# A minibinder at the β-sheet surface of CopC

The target was the copper resistance protein CopC from a Betaproteobacteria bacterium: MNSTVLPGELEIRLDFNSRIDQKRSRLSLQRPDGGEVAVALAPGGASGVLAGRAQVAGEGRWKLRWQVLSLDGHITRGEVSFSVRDGARAR

The starting design was an 86-residue minibinder: SNAAPAQLIALEPVYWNAGGYQMLMYAFLYQPPQTDEQRAENRKRLKRIRKELRKELEELGDDEEDKKKREVIERAIKRIEEALAA

A model of the two together, with the target as the first chain:
Amino acid sequence: MNSTVLPGELEIRLDFNSRIDQKRSRLSLQRPDGGEVAVALAPGGASGVLAGRAQVAGEGRWKLRWQVLSLDGHITRGEVSFSVRDGARAR
Amino acid sequence: SNAAPAQLIALEPVYWNAGGYQMLMYAFLYQPPQTDEQRAENRKRLKRIRKELRKELEELGDDEEDKKKREVIERAIKRIEEALAA
């Protein structure tokens, strides 16, 4: 994933092709230094969606990490990387 | 700003195995752009993602898994088009 975002508030939304148990699912961010920040999930979304907000403060390579429980009983984990960069330093 | 409350800036299809099958999902990351250059770059990114999603739609068949993928992809395209219109 080659996406670049700015420092500040980030709204996150994950769309799945299957129904999930949002109450038993988790969303977090890993900072470039390895520390983990939990993402507060928005309540009441559509059954295939996890959504939340978080602050991304430091520049560098971040990871969006999730653990989802699908309604068919499977638990899966994944991650995707993205970059946080000041816009004045683009390229 | 009055551009959408958060601009769609990233969309990636992500697959994982869950007991022998994959769940297609998309990650939407939203942020308002701070400069005209950032807005233009985000619009290019959104248009590129939309093109790839349209290609993926053309490759889908008619089985039940592909119908579910179609719904997710169509929803993502609609959100991209809303962001481009703002």

The site centered on the target strand running from Glu11 to Phe16, to which strand 3 of the binder paired through backbone hydrogen bonds. Binder side chains reached across the neighboring sheet to target Trp66, Thr76 and Phe82, while others met the target's amino-terminal loop. All structures and binding effects described here were computed rather than measured, and they may be mistaken. Each step mutated the reference, meaning the best design up to that point, and was judged against it.

## Strand 3 and helix 2

The first step, p.Arg75Lys, altered a helix 2 residue that formed a salt bridge with target Asp15. Predicted affinity was essentially unchanged, and the mutation was not retained. Lysine still lay against Asp15 without the salt bridge, suggesting that this ion pair contributed little.

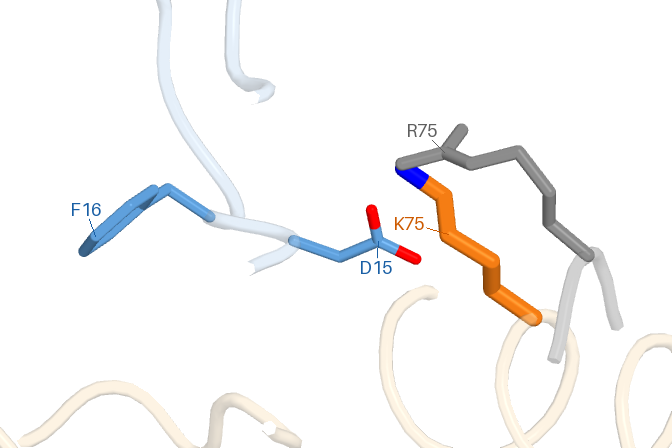
The p.Arg75Lys site beside target Asp15 and Phe16, with the old side chain in gray, the new one in orange and target residues in blue. Only one of the repeated predictions is pictured each time, with dashes for its possible hydrogen bonds; only those that persist from model to model count as bonds in the text.

In step 2, p.Gln31Glu replaced a strand 3 glutamine that hydrogen-bonded to the backbone of target Leu6 and Glu9 and rested against Leu6 and Leu10. The calculation strongly disfavored it. No reliable binding mode emerged. Glutamate cannot donate hydrogen bonds as an amide does, and its charge was probably unwelcome among backbone carbonyls and leucines.

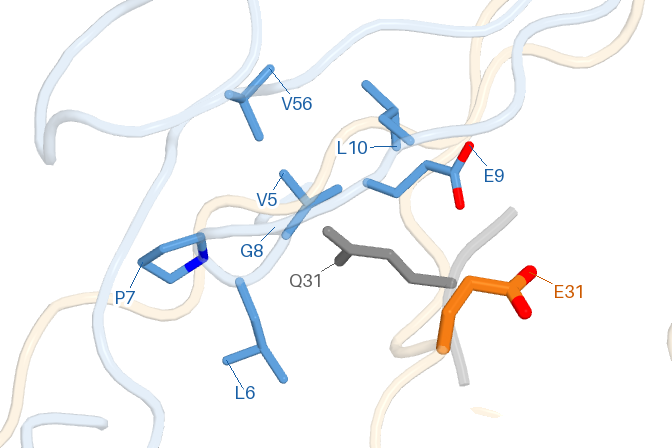
The p.Gln31Glu variant laid onto the earlier pose, near target Leu6, Glu9 and Leu10.

Step 3, p.Leu29Ile + p.Gln31His, changed the same glutamine together with a leucine that contacted target Leu10, Ile12 and Phe82. The variant was a far poorer predicted binder. Again it could not be placed with confidence; histidine may have missed the amide's hydrogen bonds, but the two effects were inseparable.

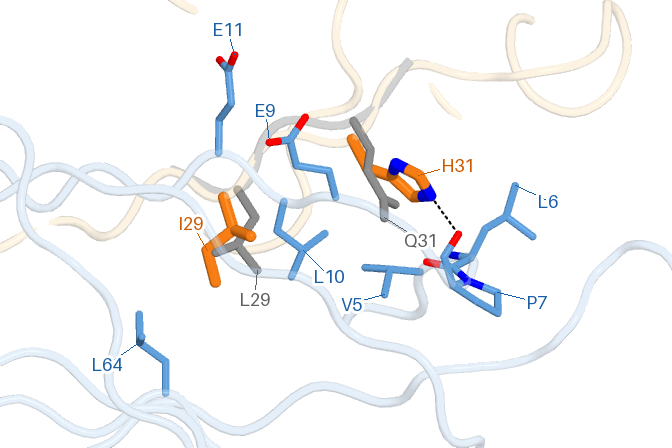
The p.Leu29Ile + p.Gln31His sites with target Leu6, Glu9, Leu10 and Leu64.

Step 4 combined p.Leu24Val + p.Arg79Lys. Binder Leu24 made backbone hydrogen bonds with target Asn17, and binder Arg79, on helix 2, lay against the like-charged target Arg13. Predicted affinity fell. Valine only grazed target Asp15 and Phe16, and lysine found no lasting partner. Loss of the bonds to Asn17 was a plausible cause, although neither mutation was tested alone.

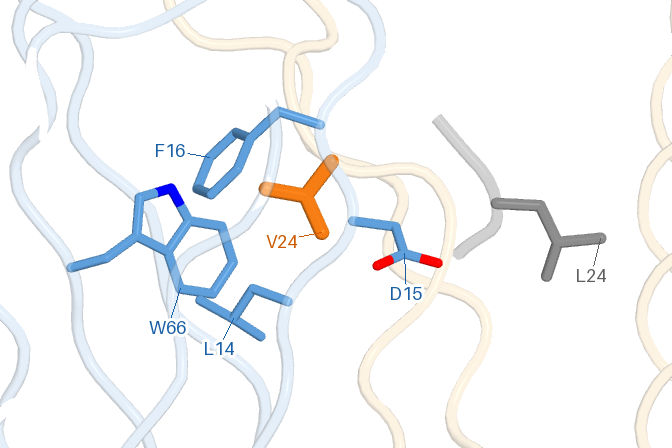
The p.Leu24Val site near target Asp15 and Phe16, with the old binder laid onto the new pose.

In step 5, p.Met25Gln + p.Pro33Glu, the methionine had contacted target Leu14, Asp15, Phe16 and Trp66, whereas the loop proline had no consistent partner. The calculation favored the pair, which became the reference. Binder Gln25 stayed against target Phe16 and hydrogen-bonded to target Asn17, while Glu33 remained unengaged. Binder Leu11 and Glu12 also reached target Ser3, though some backbone pairing was lost. The amide may have suited this partly polar surface, but the gain could not be assigned to either mutation.

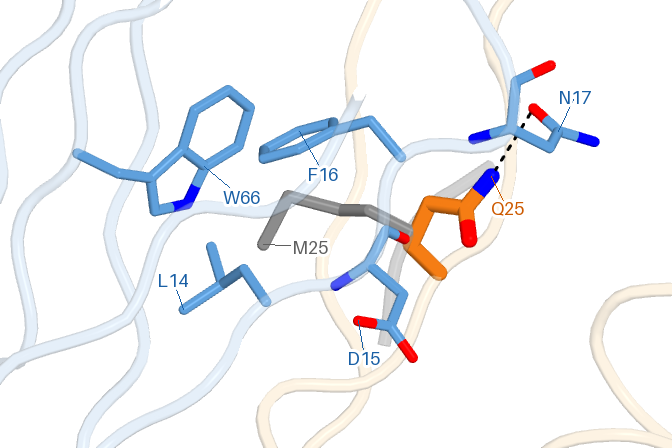
The p.Met25Gln site among target Leu14, Phe16, Asn17 and Trp66.

Step 6 introduced p.Leu29Asn where the leucine now touched target Leu10 and Ile12. Predicted affinity dropped sharply, and no dependable complex was obtained. A short polar amide was presumably ill suited to this hydrophobic patch.

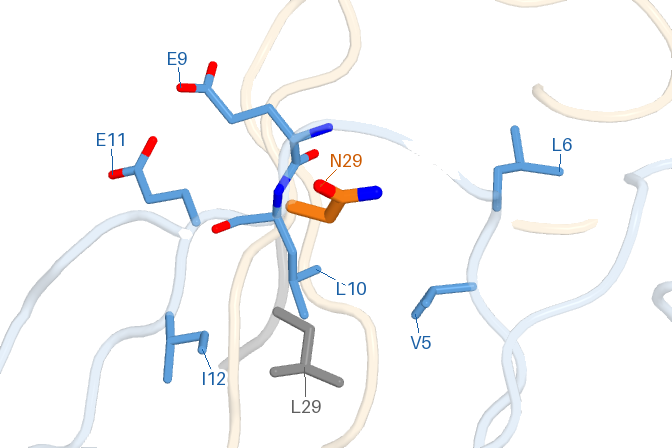
The p.Leu29Asn variant laid onto the earlier pose, near target Leu10 and Ile12.

The adjacent tyrosine, changed by p.Tyr30Arg in step 7, paired with the backbone of target Glu11 and lay against that residue. This mutation was strongly disfavored by the calculation. Arginine kept both interactions, but the binder moved and lost contacts with target Asn2 and Ser3. The local contacts did not explain the result, although a positive charge near target Arg13 may have contributed.

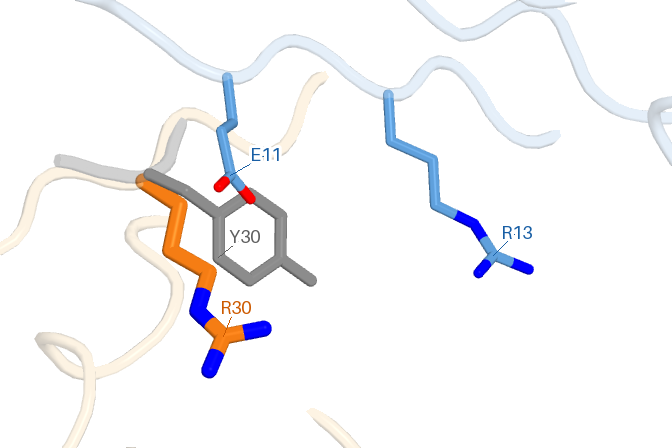
The p.Tyr30Arg site with target Glu11 and Arg13.

## Strand 2, its preceding loop and the helices

Step 8, p.Val14Arg, replaced a strand 2 valine that sat against target Trp66 and Val80. The result was a poorer predicted binder. Arginine made no persistent contact, and the binder settled differently, probably because a long charged side chain could not occupy the valine's nonpolar niche.

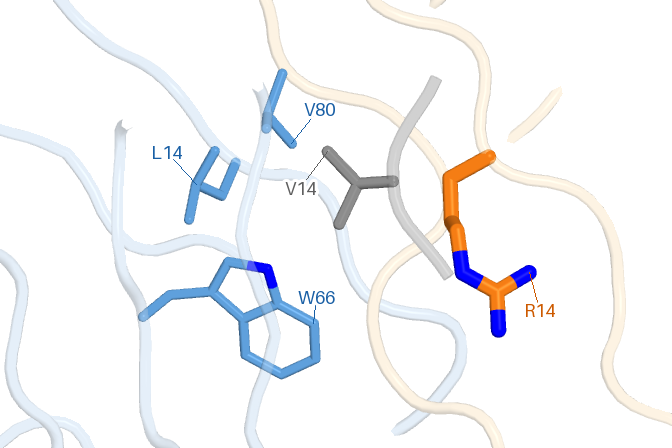
The p.Val14Arg site facing target Leu14, Trp66 and Val80.

Step 9 was p.Glu12Asn + p.Met23Leu. The loop glutamate touched target Asn2, Ser3 and Val80 and hydrogen-bonded to both the side chain and backbone of Ser3; the methionine only brushed target Asn17. Predicted affinity declined. Asparagine kept Val80 and the Ser3 side chain and bonded to the backbone of target Ser81, while leucine had no regular partner. A looser hold on the target's amino terminus was one possible cause, with both mutations remaining suspect.

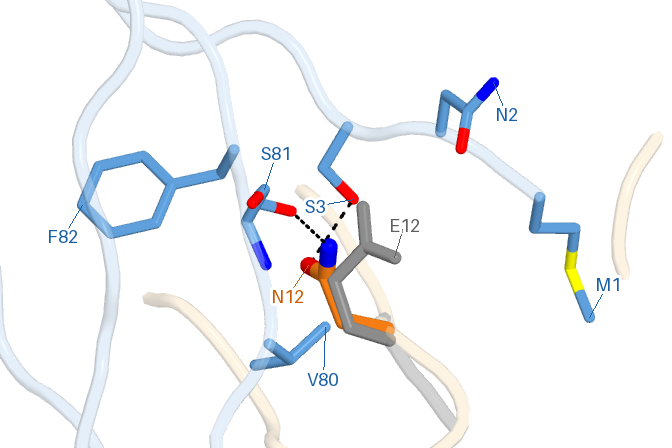
The p.Glu12Asn site between target Asn2, Ser3, Val80 and Ser81.

In step 10, p.Arg79Met removed an arginine that now formed a salt bridge with target Asp15 while remaining close to target Arg13. Predicted affinity rose, and the mutation was carried forward. Methionine made no sustained contact, but binder Asn17 gained a backbone hydrogen bond to target Thr76. Relief of charge repulsion probably outweighed the lost salt bridge; the lysine of step 4 had kept the positive charge.

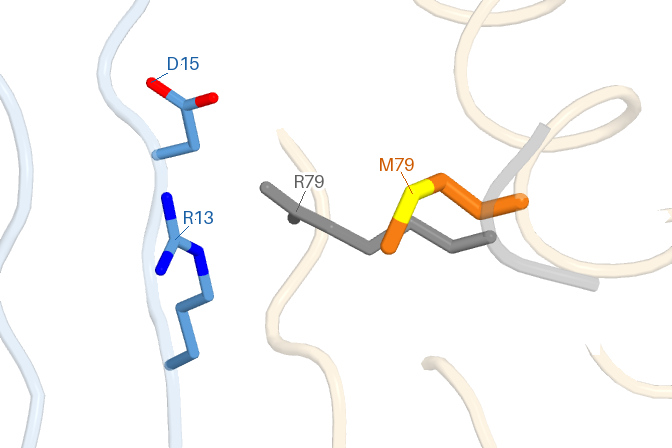
The p.Arg79Met site opposite target Arg13 and Asp15.

Step 11, p.Leu29Ile + p.Val72Tyr, involved the leucine beside target Leu10 and Ile12 and a helix 2 valine that scarcely reached target Asn17. The calculation weighed heavily against it. Isoleucine added target Leu64 and Phe82, and tyrosine hydrogen-bonded to the Asn17 backbone, but the binder was displaced and its Glu12 lost hydrogen bonds to target Ser3. Either mutation may have gained local contacts at the expense of overall fit.

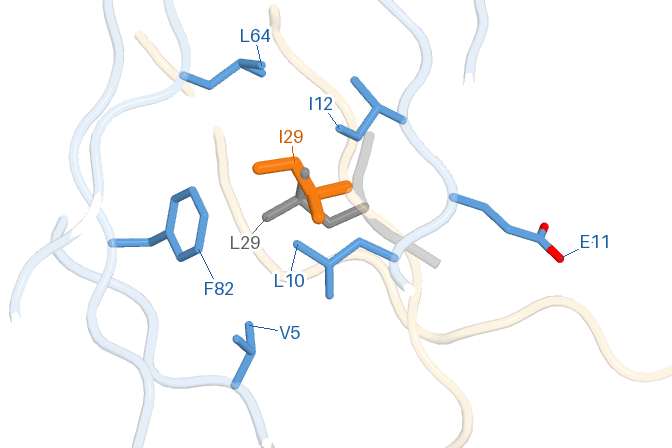
The p.Leu29Ile site among target Leu10, Ile12, Leu64 and Phe82.

Step 12 made p.Leu53Ile in helix 1, at a residue in only marginal contact with target Met1. Predicted affinity fell steeply. Isoleucine stayed clear of the target, yet the binder reoriented and gave up contacts with target Asn2, Ser3 and Thr76. The effect was presumably indirect, perhaps because β-branching disturbed the helix or its packing.

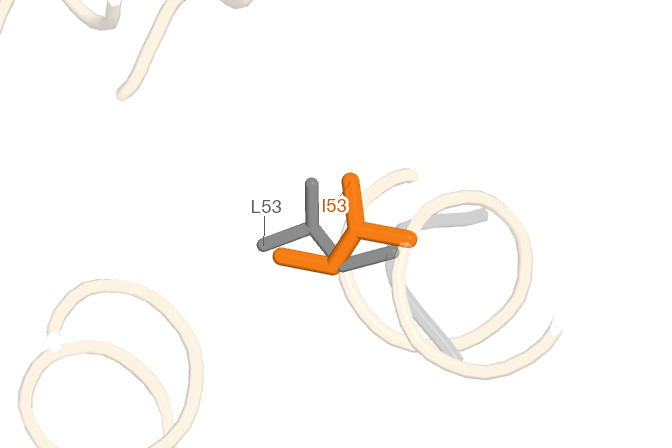
The p.Leu53Ile site, with the old binder laid onto the new pose and no target residue near enough to draw.

## The binder's amino-terminal segment

Step 13, p.Pro13Glu, exchanged a loop proline that leaned on target Met1. The variant was a much poorer predicted binder. Glutamate merely skimmed target Val80, and in the altered arrangement binder Asn17 lost its bond to target Thr76. Proline's rigidity may have held the loop in a useful shape.

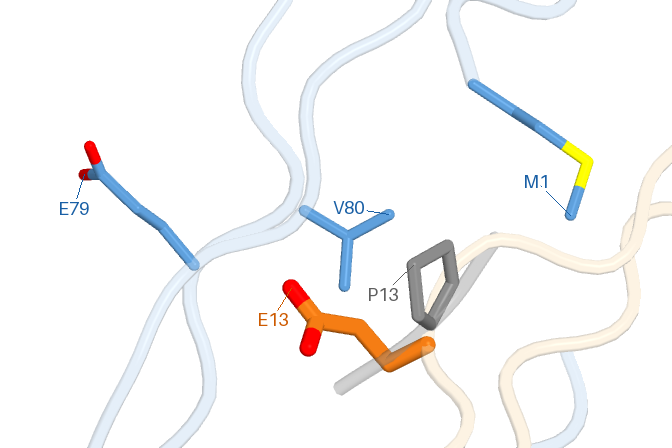
The p.Pro13Glu site near target Met1, Glu79 and Val80.

With p.Ile9Val, step 14 shortened a strand 1 side chain that rested on target Val5. The calculation disfavored this by a wide margin. Valine hardly reached Val5, and the repositioned binder lost contacts with target Leu14, Phe16 and Thr76. The missing carbon had perhaps helped to seat the strand.

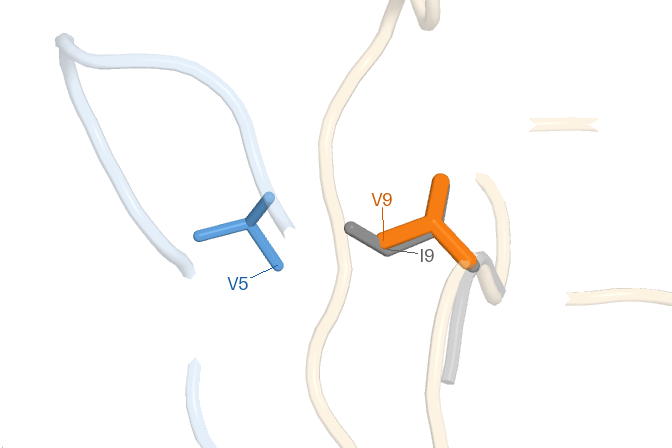
The p.Ile9Val site beside target Val5.

Step 15 joined p.Val14Ala + p.Glu52Met. The valine now contacted target Leu14, Trp66 and Val80, and the helix 1 glutamate lightly touched target Met1. A large fall in predicted affinity followed. Alanine retained only a faint contact with Val80, methionine had none that persisted, and the binder moved. As in step 8, the Trp66 contact was gone, a likely cause even though the second mutation could not be excluded.

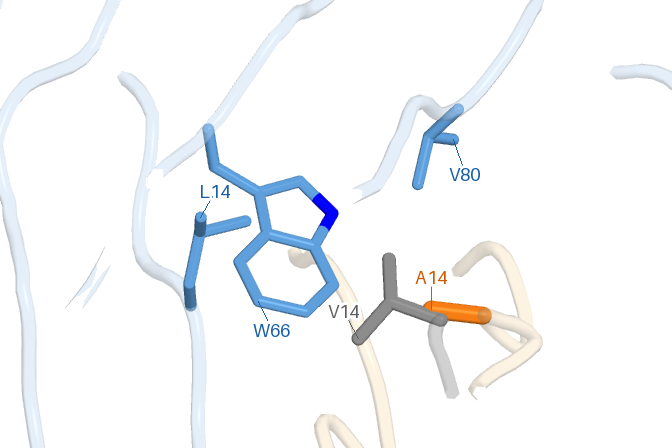
The p.Val14Ala site facing target Leu14, Trp66 and Val80.

In step 16, p.Ala10Ser added a hydroxyl to a strand 1 residue at the fringe of target Ser3. It was strongly disfavored by the calculation. Serine hydrogen-bonded to Ser3, but the complex rearranged and binder Glu12 lost its own bonds to that residue. The new bond seemed to replace existing ones, though this hardly explained the size of the effect.

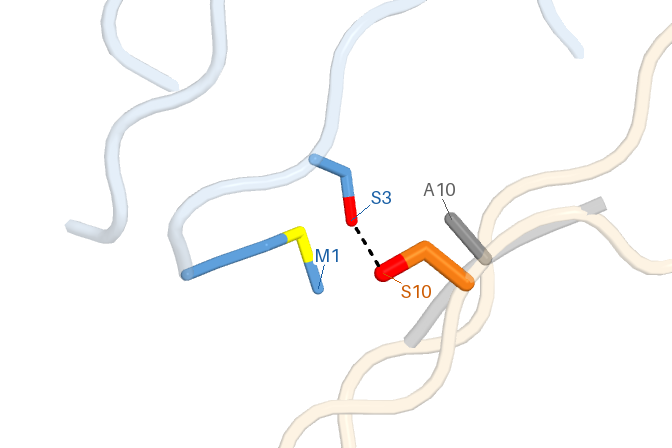
The p.Ala10Ser site with target Met1 and Ser3.

Step 17, p.Glu12Phe, returned to the glutamate that bonded to target Ser3 and touched Asn2 and Val80. Phenylalanine gave a poorer predicted binder. Its ring lay against target Ser3, Val80 and Phe82, but could not replace the hydrogen bonds, and binder Arg45 lost a bond to the backbone of target Thr4. As with asparagine in step 9, weaker attachment to the target's amino terminus may have been responsible.

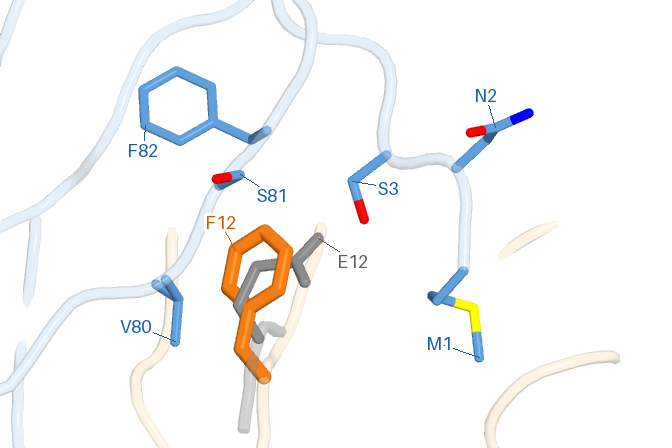
The p.Glu12Phe site among target Ser3, Val80 and Phe82.

## The middle of strand 3 and the flanking helices

Step 18 introduced p.Ala27Pro at a strand 3 alanine that touched target Leu14. The variant was a better predicted binder and became the reference. Proline contacted target Leu14, Trp66 and Val80, and the binder adjusted so that its Ala10 backbone bonded to target Ser3, while its Glu12 let go of that residue. Although proline often disrupts strands, here its ring probably filled a hydrophobic gap. The Glu12 bonds were evidently dispensable in this arrangement.

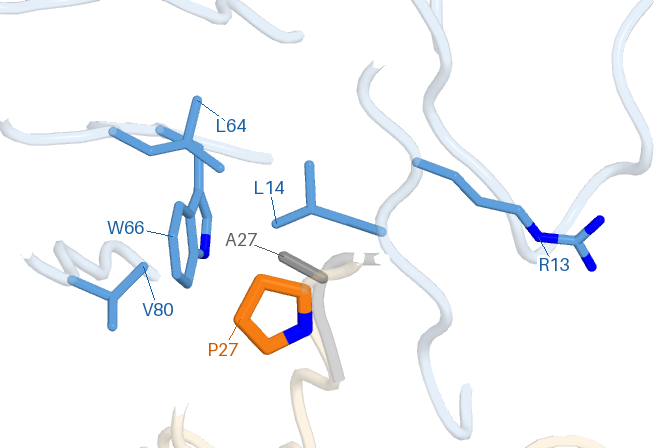
The p.Ala27Pro site against target Leu14, Trp66 and Val80.

Step 19 was p.Arg45Tyr + p.Arg75Lys. Binder Arg45, on helix 1, hydrogen-bonded to target Ser3 and the backbone of Met1 and Asn2; binder Arg75 formed a salt bridge with target Asp15, close to Arg13. Predicted affinity fell substantially. Tyrosine touched Met1 and Asn2 without hydrogen bonding, whereas lysine kept the salt bridge. Because p.Arg75Lys had been neutral in step 1, tyrosine was the likelier cause, although the background differed.

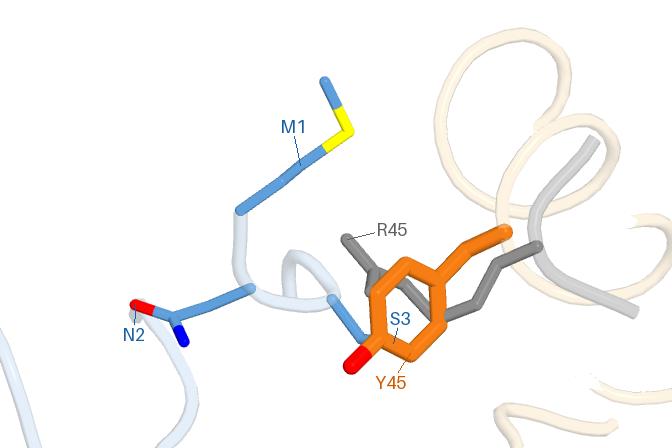
The p.Arg45Tyr site beside target Met1, Asn2 and Ser3.

## The interface as a whole

The best design came from step 18, carried p.Met25Gln + p.Ala27Pro + p.Pro33Glu + p.Arg79Met, and was a far better predicted binder than the start: SNAAPAQLIALEPVYWNAGGYQMLQYPFLYQPEQTDEQRAENRKRLKRIRKELRKELEELGDDEEDKKKREVIERAIKMIEEALAA

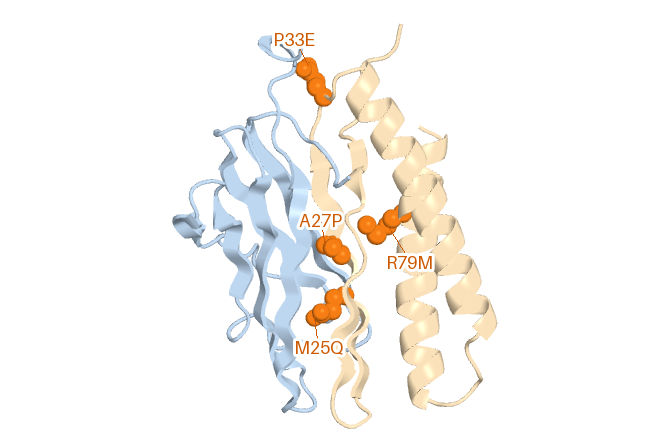
The final complex, with the target in pale blue, the binder in pale orange and side chains that differ from the start as orange spheres.

In this confidently modelled interface, binder Tyr26, Phe28 and Tyr30 paired with the backbone of target Asp15, Arg13 and Glu11. Along that strand, the predictions favored leucine at binder position 29 against target Leu10, Ile12 and Phe82, tyrosine at 30, and a neutral amide at 31 for the backbone of target Leu6 and Glu9. Over target Trp66 they favored compact nonpolar residues, valine at 14 and proline at 27. Glutamine at 25, introduced only together with Glu33, ended up hydrogen-bonded to target Trp66, Thr76 and Arg77.

At the periphery, the predictions favored an uncharged binder residue 79 opposite target Arg13, a hydrogen-bonding arginine at 45 for the target's amino terminus, and retention of binder Ile9, Ala10, Glu12, Pro13 and Leu53. They weighed against charge at binder positions 14, 30 and 31, a polar residue at 29, and seemingly conservative changes that unseated the binder, even when these added a local contact.